# Side-chain swaps in a nanobody designed against dynein light chain roadblock

Target, dynein light chain roadblock: MVDVDETIKRIQSQKGVLGVLIMDVCGRPIRSTFDDESTAQYADRLHELCEKSRNVVKDLDQTNDLSFLRMRTKNNEIIIAPDRDYLIAVVSNKST

Starting nanobody, numbered sequentially along the chain: EVQLVESGGGLVQAGGSLRLSCVASGITLENHLLAWYRQPPGNERDWVATIYIILGNYADSVKGRFTVSRDNAKNTLYLQMNSLEPEDTATYYCWDDDNRIWGQGTLVTVSS

Folding the sequences together gives this model.
């Protein structure tokens, strides 16, 4: 689909979104709104976190799976949306 | 005070379709992480689908048949349910993760 470029534009246009990173299942960046250095660091760390989180969910209940990972930090939120073929990370301002 | 009100449930034959709506009042749903859950009779509430912005994720039992979507202008979350099976019979609830509130539910009954 159209889809990766259109998807990143639609997400980035939402109020409060600071950046969007789309990775393949191996954690390699496909599209990013961050600079190259940040893209590499985010891709490496967020892919590792997502895989470990998926494993934890499966270890606790083999019939379960990770749907979304939501992290709230002092300054922002990071939402990781695993998709079948991609991993999408969105960094946003805290809502409210 | 924030309320979520589901509608669109009813009796439908197997193989049929329904579209559920969840309308929020007292708050704007834009950019909230929203979900649908369902509670089959006599069972615990099960996750169905989650949406963030345009990114949807689904339980394995409904993938390919159900689609979650939103309309920010109408402050409404939707669940399109196609190819319904008797096992889909449940009360369906919407969930706003940002505000930690449930709707009151809408009953879907799928007959064979």
């Amino acid at each position: 689909m159209v889809d990766v470029d259109e998807t990143i534009k639609r997400i980035q246009s939402q109020k409060g979104v600071l950046g969007v990173l789309i990775m393949d299942v191996c954690g390699r960046p496909i599209r990013s709104t961050f600079d190259d250095e940040s893209t590499a660091q985010y891709a490496d760390r967020l892919h590792e976190l997502c895989e470990k989180s998926r494993n934890v969910v499966k270890d606790l209940d083999q019939t379960n799976d990770l749907s979304f990972l939501r992290m709230r930090t002092k300054n922002n939120e990071i939402i990781i949306a695993p998709d079948r073929d991609y991993l999408i990370a969105v960094v946003s301002n805290k809502s409210t | 005070e924030v309320q979520l009100v589901e509608s669109g449930g009813g009796l439908v034959q197997a193989g049929g379709s329904l579209r559920l709506s969840c309308v929020a009042s007292g708050i704007t749903l834009e950019n909230h992480l929203l979900a649908w859950y369902r509670q089959p009779p006599g069972n615990e509430r099960d996750w169905v689908a989650t949406i963030y912005i345009i990114l949807g994720n689904y339980a394995d039992s409904v993938k390919g048949r159900f689609t979650v979507s939103r309309d920010n202008a109408k402050n409404t979350l939707y669940l399109q349910m196609n190819s319904l099976e008797p096992e889909d019979t449940a009360t369906y609830y919407c969930w706003d993760d940002d505000n930690r509130i449930w709707g009151q539910g809408t009953l879907v009954t799928v007959s064979s």

Every structure and binding effect described here is computed, and none is measured.

Design 1. The nanobody carries glutamine in place of Leu55, a CDR2 residue that lies against the target's Ile11, Phe68, Ala81 and Ile88. The swap is predicted to weaken binding greatly relative to the starting design, and is dropped. The variant has no reliable bound arrangement, so its contacts cannot be read. The leucine's partners are all nonpolar, and a polar amide would probably give up its water there without finding hydrogen bonds in return.

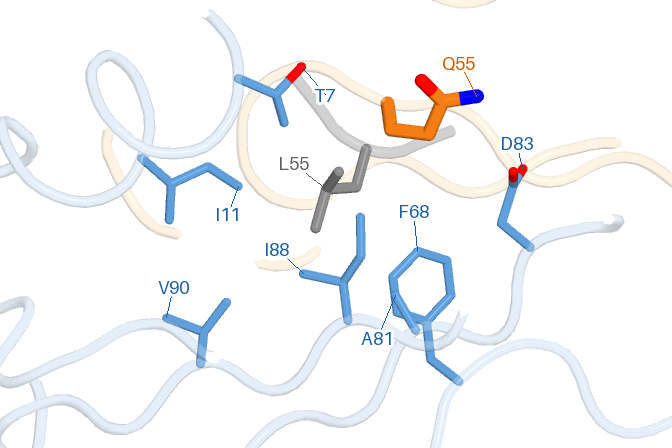
Glutamine in place of Leu55, with the variant laid onto the earlier design's pose near target Ile11, Phe68, Ala81 and Ile88; the old side chain is gray, the new one orange and the target's residues blue. Here and below, any dashes link polar atoms that lie close in one sampled model; the text follows the consensus of the predictions, so the two can differ.

Design 2. This design has glycine in place of Asn31 in CDR1 and tryptophan in place of Tyr52 in CDR2. The asparagine hydrogen-bonds to the backbone of the target's Lys15, and the tyrosine rests on target Phe68, Ile79 and Val90. In silico, the pair underperforms the starting design. Gly31 loses the hydrogen bond and only grazes target Ser95. Trp52 keeps the tyrosine's partners, but the binder's Leu55 loses touch with target Ala81. The larger ring may shift CDR2, although the two swaps cannot be judged separately.

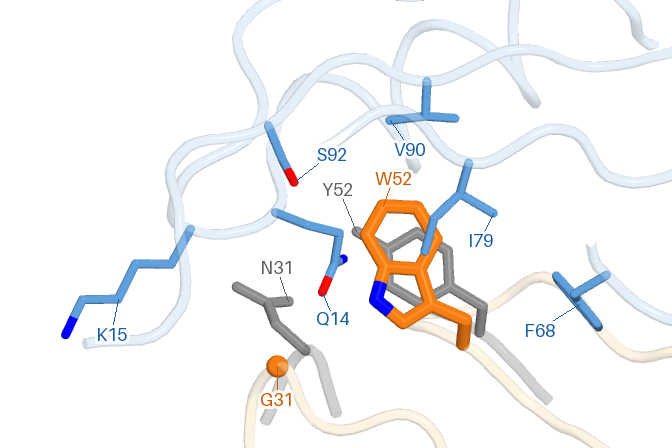
Tryptophan in place of Tyr52 and glycine in place of Asn31, with target Gln14, Lys15, Phe68, Ile79 and Val90.

Design 3. CDR3 takes glutamate in place of Asp98, which forms a salt bridge with the target's Arg70 and a hydrogen bond with its Ser95. Predicted binding is weaker than for the starting design, and the complex cannot be modelled with confidence. Glutamate keeps the negative charge but is one methylene longer, which suggests that the position of the carboxylate matters as well as its charge.

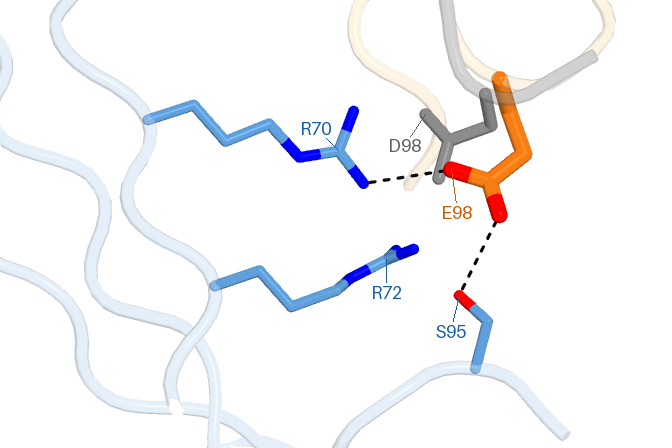
Glutamate in place of Asp98, with target Arg70, Arg72 and Ser95.

Design 4. Phenylalanine in place of Tyr52 accompanies glutamate in place of Asp98. The original residues meet the target's Phe68, Ile79 and Val90, and its Arg70 and Ser95, respectively. This combination underperforms the starting design in silico by a wide margin, and its placement on the target is uncertain. The setback exceeds that of glutamate alone, so removing the tyrosine hydroxyl appears to add a cost, at least alongside Glu98. The tyrosine's nonpolar contacts do not explain why.

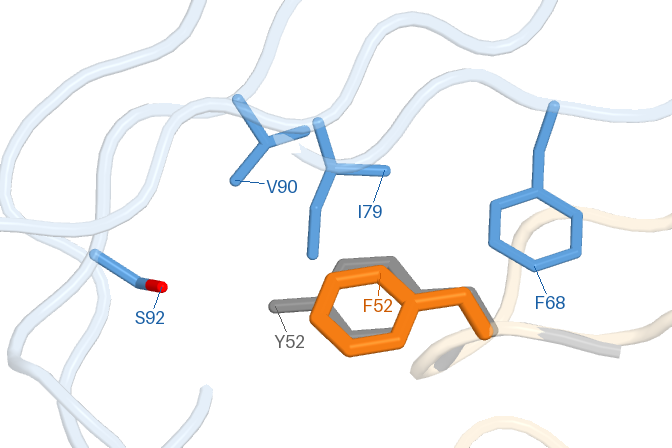
Phenylalanine in place of Tyr52, with target Phe68, Ile79, Val90 and Ser92.

Design 5. The single swap is methionine in place of Leu33, a CDR1 residue touching the target's Phe68 and Arg70. It is predicted to strengthen binding, and this becomes the best design so far, with Met33 carried forward. Methionine keeps Phe68 and trades the Arg70 contact for one with target Ile79, while the binder's Leu55 moves off target Ala81. The longer, unbranched side chain probably reaches further into the hydrophobic patch that also holds the binder's Tyr52.

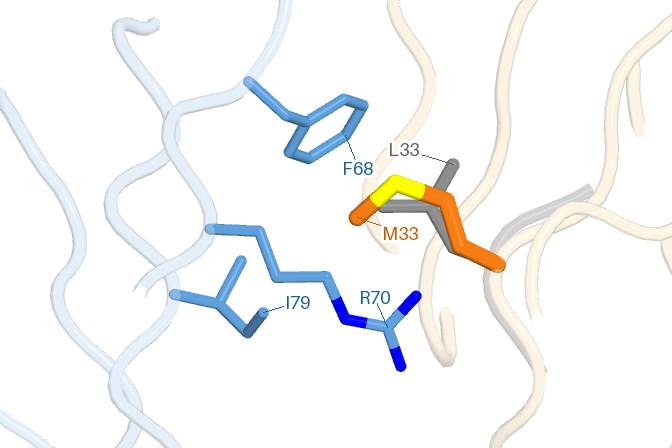
Methionine in place of Leu33, with target Phe68, Arg70 and Ile79.

Design 6. Here the binder has lysine in place of Glu30 in CDR1 and threonine in place of Ile54 in CDR2. The glutamate lies against the target's Lys15, and the isoleucine covers Thr7, Arg10 and Ile11 on a target helix. The result underperforms the best design so far in silico. Lys30 merely brushes target Gln14, and Thr54 retains only Arg10. Either a positive charge near Lys15 or reduced coverage of the helix could be responsible.

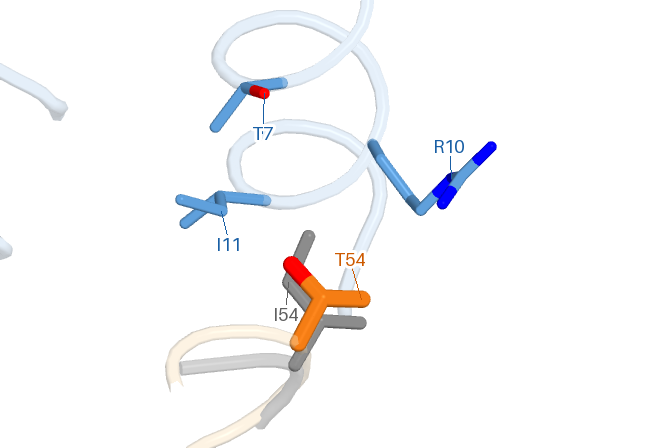
Threonine in place of Ile54, with target Thr7, Arg10 and Ile11.

Design 7. The binder has tyrosine in place of Leu55, which now nestles among the target's Ile11, Phe68 and Ile88. Binding is predicted to weaken sharply relative to the best design so far, and no dependable pose emerges. A rigid ring with a polar tip may not fit the space between these residues. Together with the glutamine result, this points to a site that prefers a compact aliphatic side chain.

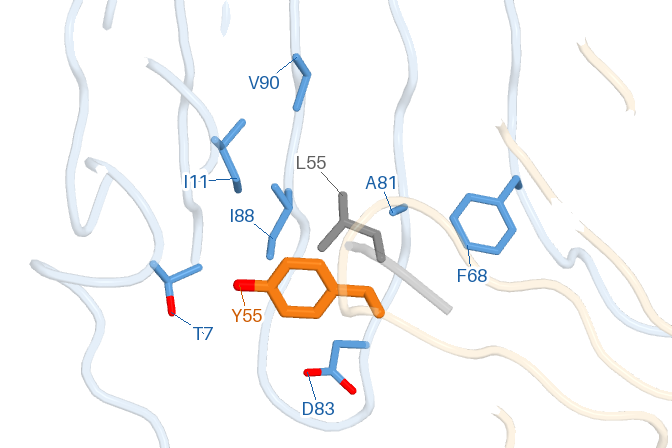
Tyrosine in place of Leu55, with target Ile11, Phe68, Ala81 and Ile88.

Design 8. CDR2 carries phenylalanine in place of Tyr52 and tyrosine in place of Leu55. Both original residues touch the target's Phe68, with Tyr52 also reaching Ile79 and Val90, and Leu55 reaching Ile11 and Ile88. In silico, the design falls far below the best design so far, and its bound geometry is unresolved. Tyr55 alone already causes a large predicted loss, so the result shows only that Phe52 does not rescue it.

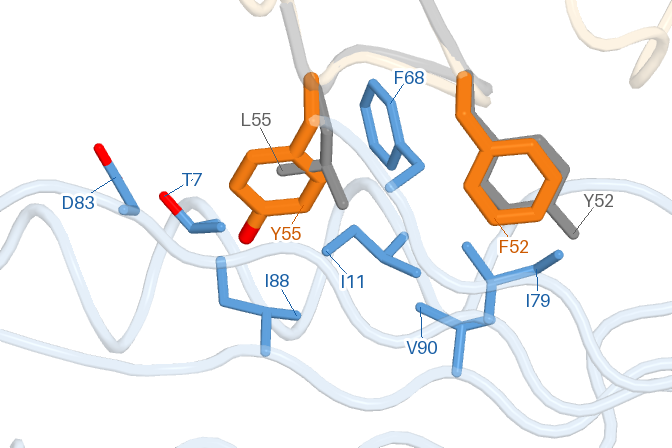
Tyrosine in place of Leu55 and phenylalanine in place of Tyr52, with the variant laid onto the earlier design's pose near target Ile11, Phe68, Ile79, Ile88 and Val90.

Design 9. Phenylalanine in place of Tyr52 is paired with valine in place of Ile53. The tyrosine sits on the target's Phe68, Ile79 and Val90, and the isoleucine leans on its Ile11 and Gln14. The pair is predicted to weaken binding greatly against the best design so far, and yields no trustworthy model of the complex. Each swap removes little, a hydroxyl or a methylene, which suggests that this part of CDR2 fits closely. Neither can be singled out as the cause.

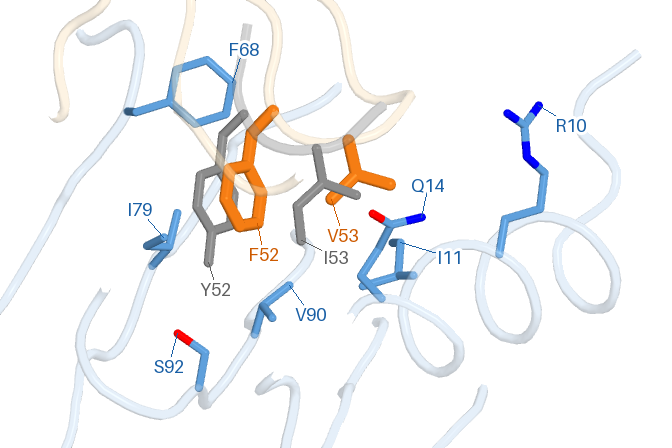
Phenylalanine in place of Tyr52 and valine in place of Ile53, with target Ile11, Gln14, Phe68, Ile79 and Val90.

Design 10. This design has valine in place of Asn57, a CDR2 residue that touches the target's Ser67 and Phe68 and hydrogen-bonds to the Ser67 backbone. It underperforms the best design so far in silico. Valine still meets both loop residues, and the binder's Leu55 regains target Ala81, but the hydrogen bond is gone. Nonpolar contact alone seems insufficient at this position.

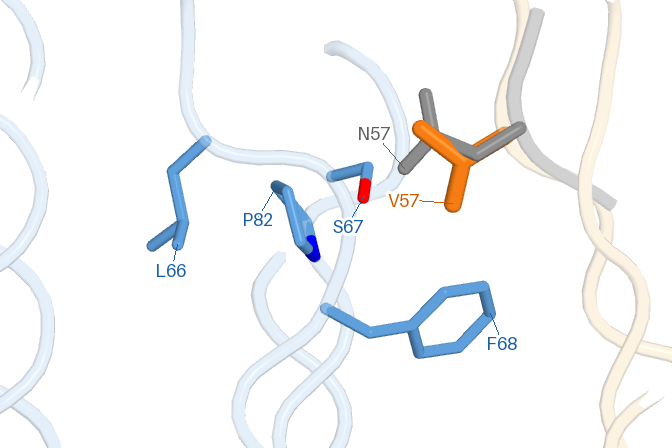
Valine in place of Asn57, with target Leu66, Ser67, Phe68 and Pro82.

Design 11. The swap is serine in place of Asp98, the CDR3 partner of the target's Arg70 and Ser95. Compared with the best design so far, predicted binding weakens. Serine makes only a glancing contact with target Thr96, while the binder's Leu55 again reaches target Ala81. A short, neutral side chain cannot replace the salt bridge, and that loss is the likely reason.

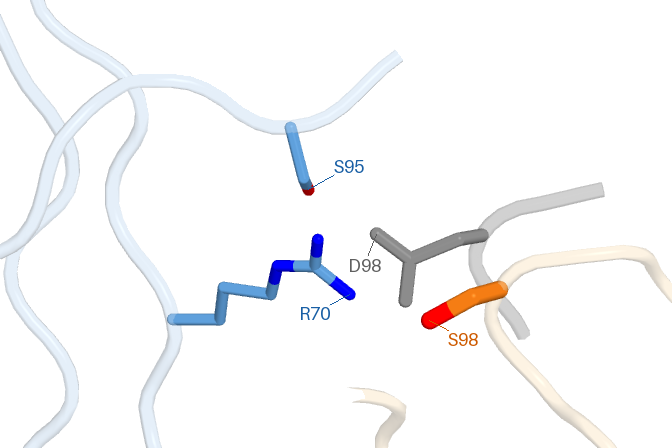
Serine in place of Asp98, with target Arg70 and Ser95.

Design 12. The binder has glycine in place of Asn31 and alanine in place of Gly56. The asparagine hydrogen-bonds to the backbone of the target's Lys15, whereas Gly56, in CDR2, has no consistent partner. Together the swaps outperform the best design so far in silico, and both are carried forward. Gly31 lightly touches target Gln14, and Ala56 lightly touches target Phe68. The binder's Glu30 also settles against Gln14 and hydrogen-bonds to it. Glycine may give CDR1 the freedom to make that bond, and alanine may steady CDR2, but neither swap is tested alone.

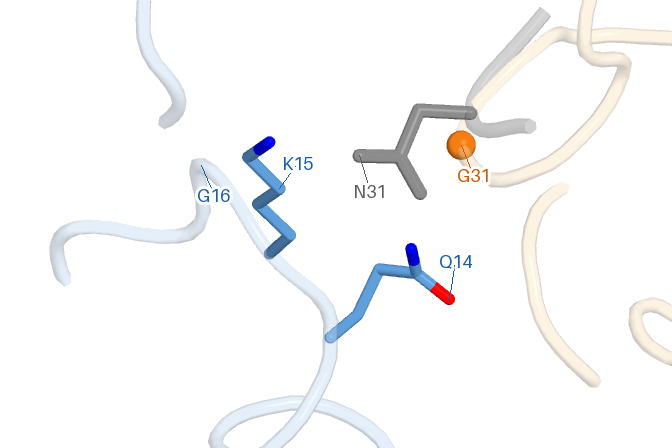
Glycine in place of Asn31, with target Gln14, Lys15 and Gly16.

Design 13. CDR1 now has glutamate in place of Gly31, which only skims the target's Gln14. The swap is predicted to weaken binding relative to the best design so far. Glu31 lies against target Gln14 and Lys15 and hydrogen-bonds to the Lys15 backbone, but the binder's Glu30 loses its hold on Gln14, including the hydrogen bond. The neighboring side chains appear to compete for the same target loop, so new contacts at one position come at a cost to the other.

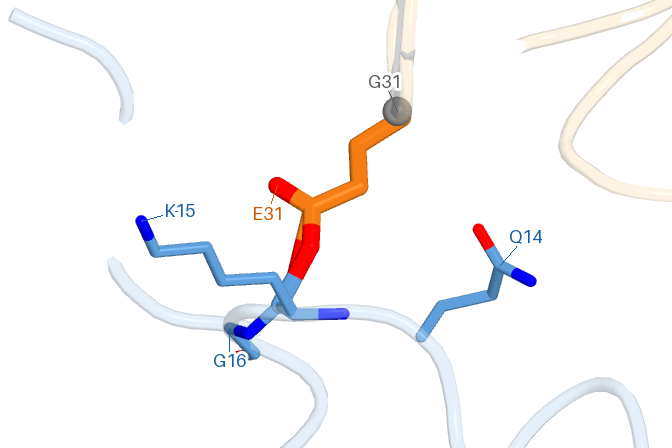
Glutamate in place of Gly31, with target Gln14, Lys15 and Gly16.

Design 14. This design carries lysine in place of Asn57, which contacts the target's Ser67 and Phe68 and bonds to the Ser67 backbone. In silico, it outperforms the best design so far and replaces it, so Lys57 is retained. Lysine keeps contact with both residues, and its hydrogen bond goes to the backbone of target Pro82 instead. Its long hydrocarbon stem can probably lie along the loop while the amine reaches a carbonyl, supplying the polar link that valine lacks.

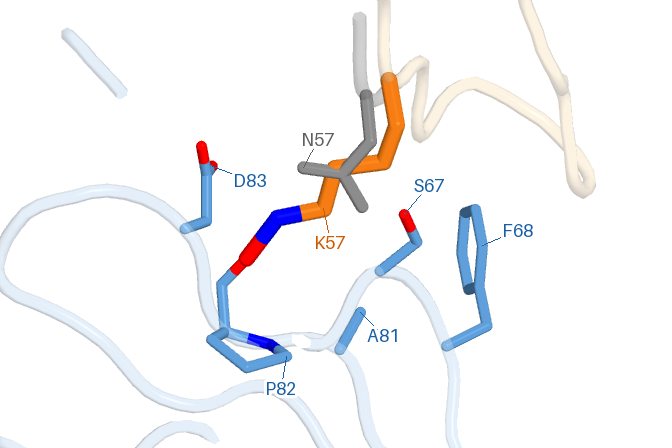
Lysine in place of Asn57, with target Ser67, Phe68, Pro82 and Asp83.

Design 15. The binder has isoleucine in place of Asp98, which still pairs with the target's Arg70 but now also lies near the like-charged target Glu77. Binding is predicted to be weaker than for the best design so far. Isoleucine rests against target Ser95 and forms no salt bridge. Any relief from repulsion by Glu77 seems too small to offset losing the attraction to Arg70.

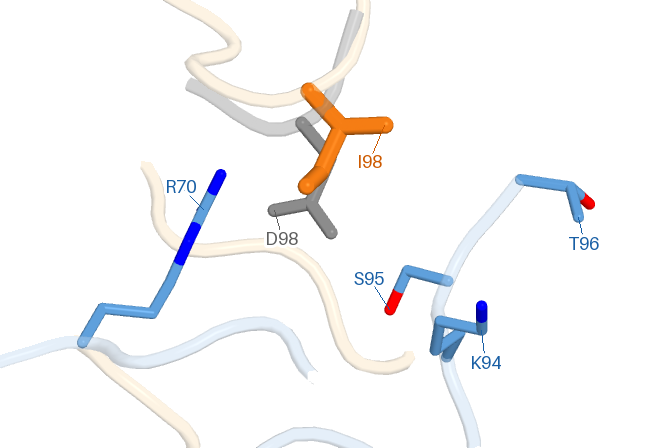
Isoleucine in place of Asp98, with target Arg70, Lys94, Ser95 and Thr96.

Design 16. The swap is isoleucine in place of Tyr52, whose ring covers the target's Phe68, Ile79 and Val90. The variant underperforms the best design so far in silico. Ile52 keeps Phe68 and Ile79 and picks up Arg70, but misses Val90. Nearby, the binder's Met33 loses target Ile79, Ile53 moves from target Ile11 to Ile79, and Ile54 exchanges target Thr7 for Gln14. The backbone of the binder's Gly31 gains a hydrogen bond to target Arg70. These shifts suggest that tyrosine both fills the patch and holds the surrounding loops in position.

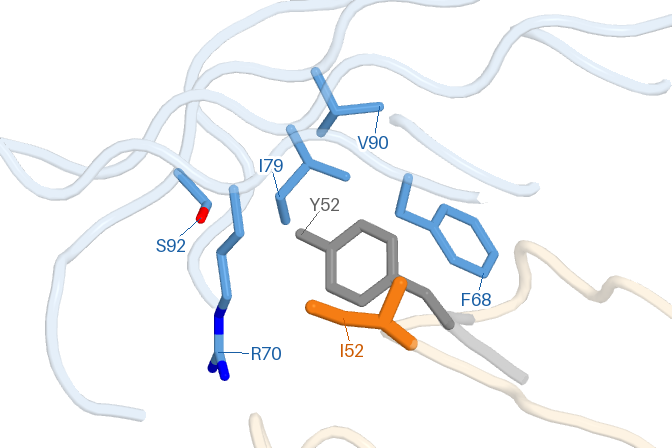
Isoleucine in place of Tyr52, with target Phe68, Arg70, Ile79 and Val90.

Design 17. CDR3 has tryptophan in place of Asp98, which is salt-bridged to the target's Arg70 and close to its Glu77. This swap is predicted to weaken binding relative to the best design so far. The indole lies against target Arg70 and Ser95, but contact with the arginine apparently does not substitute for a well-placed negative charge.

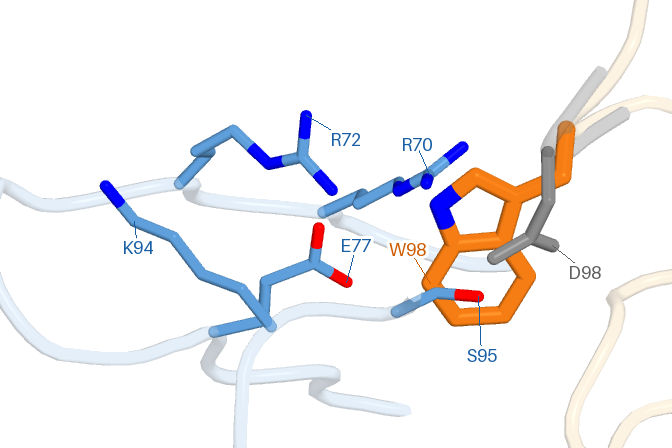
Tryptophan in place of Asp98, with target Arg70, Arg72, Glu77 and Ser95.

The best design overall is design 14, which differs from the start by Gly31, Met33, Ala56 and Lys57. It outperforms the starting design in silico by a large margin, and its interface is predicted with confidence.

Final nanobody: EVQLVESGGGLVQAGGSLRLSCVASGITLEGHMLAWYRQPPGNERDWVATIYIILAKYADSVKGRFTVSRDNAKNTLYLQMNSLEPEDTATYYCWDDDNRIWGQGTLVTVSS

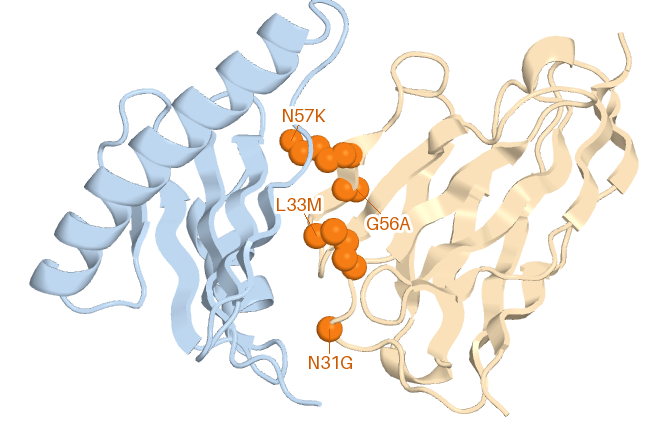
The whole final complex, with the target pale blue, the binder pale orange and the side chains that differ from the start as orange spheres.

The predictions favor a binder that closely covers the target's hydrophobic surface at Ile11, Phe68, Ile79, Ile88 and Val90. CDR2 does most of this, with tyrosine at position 52 and leucine at 55, while Thr50 adds contact with Phe68 and Ile53 and Ile54 cover the target helix. In CDR1, methionine is preferred to leucine at position 33, probably because it reaches target Ile79.

Around that core, the predictions favor precisely placed polar groups. The binder's Asp97 and Asp98 pair with target Arg70, Lys57 bonds to the backbone of target Pro82, and Glu30 bonds to target Gln14. That last bond appears when Gly31 and Ala56 are introduced together.

The swaps to avoid, on these predictions, are polar or bulky residues at binder position 55, a purely nonpolar residue such as valine at 57, and glutamate at 31. Every design that replaces Tyr52 underperforms in silico, although only isoleucine is tested alone. At position 98, aspartate is favored over every alternative tried, even the similarly charged glutamate.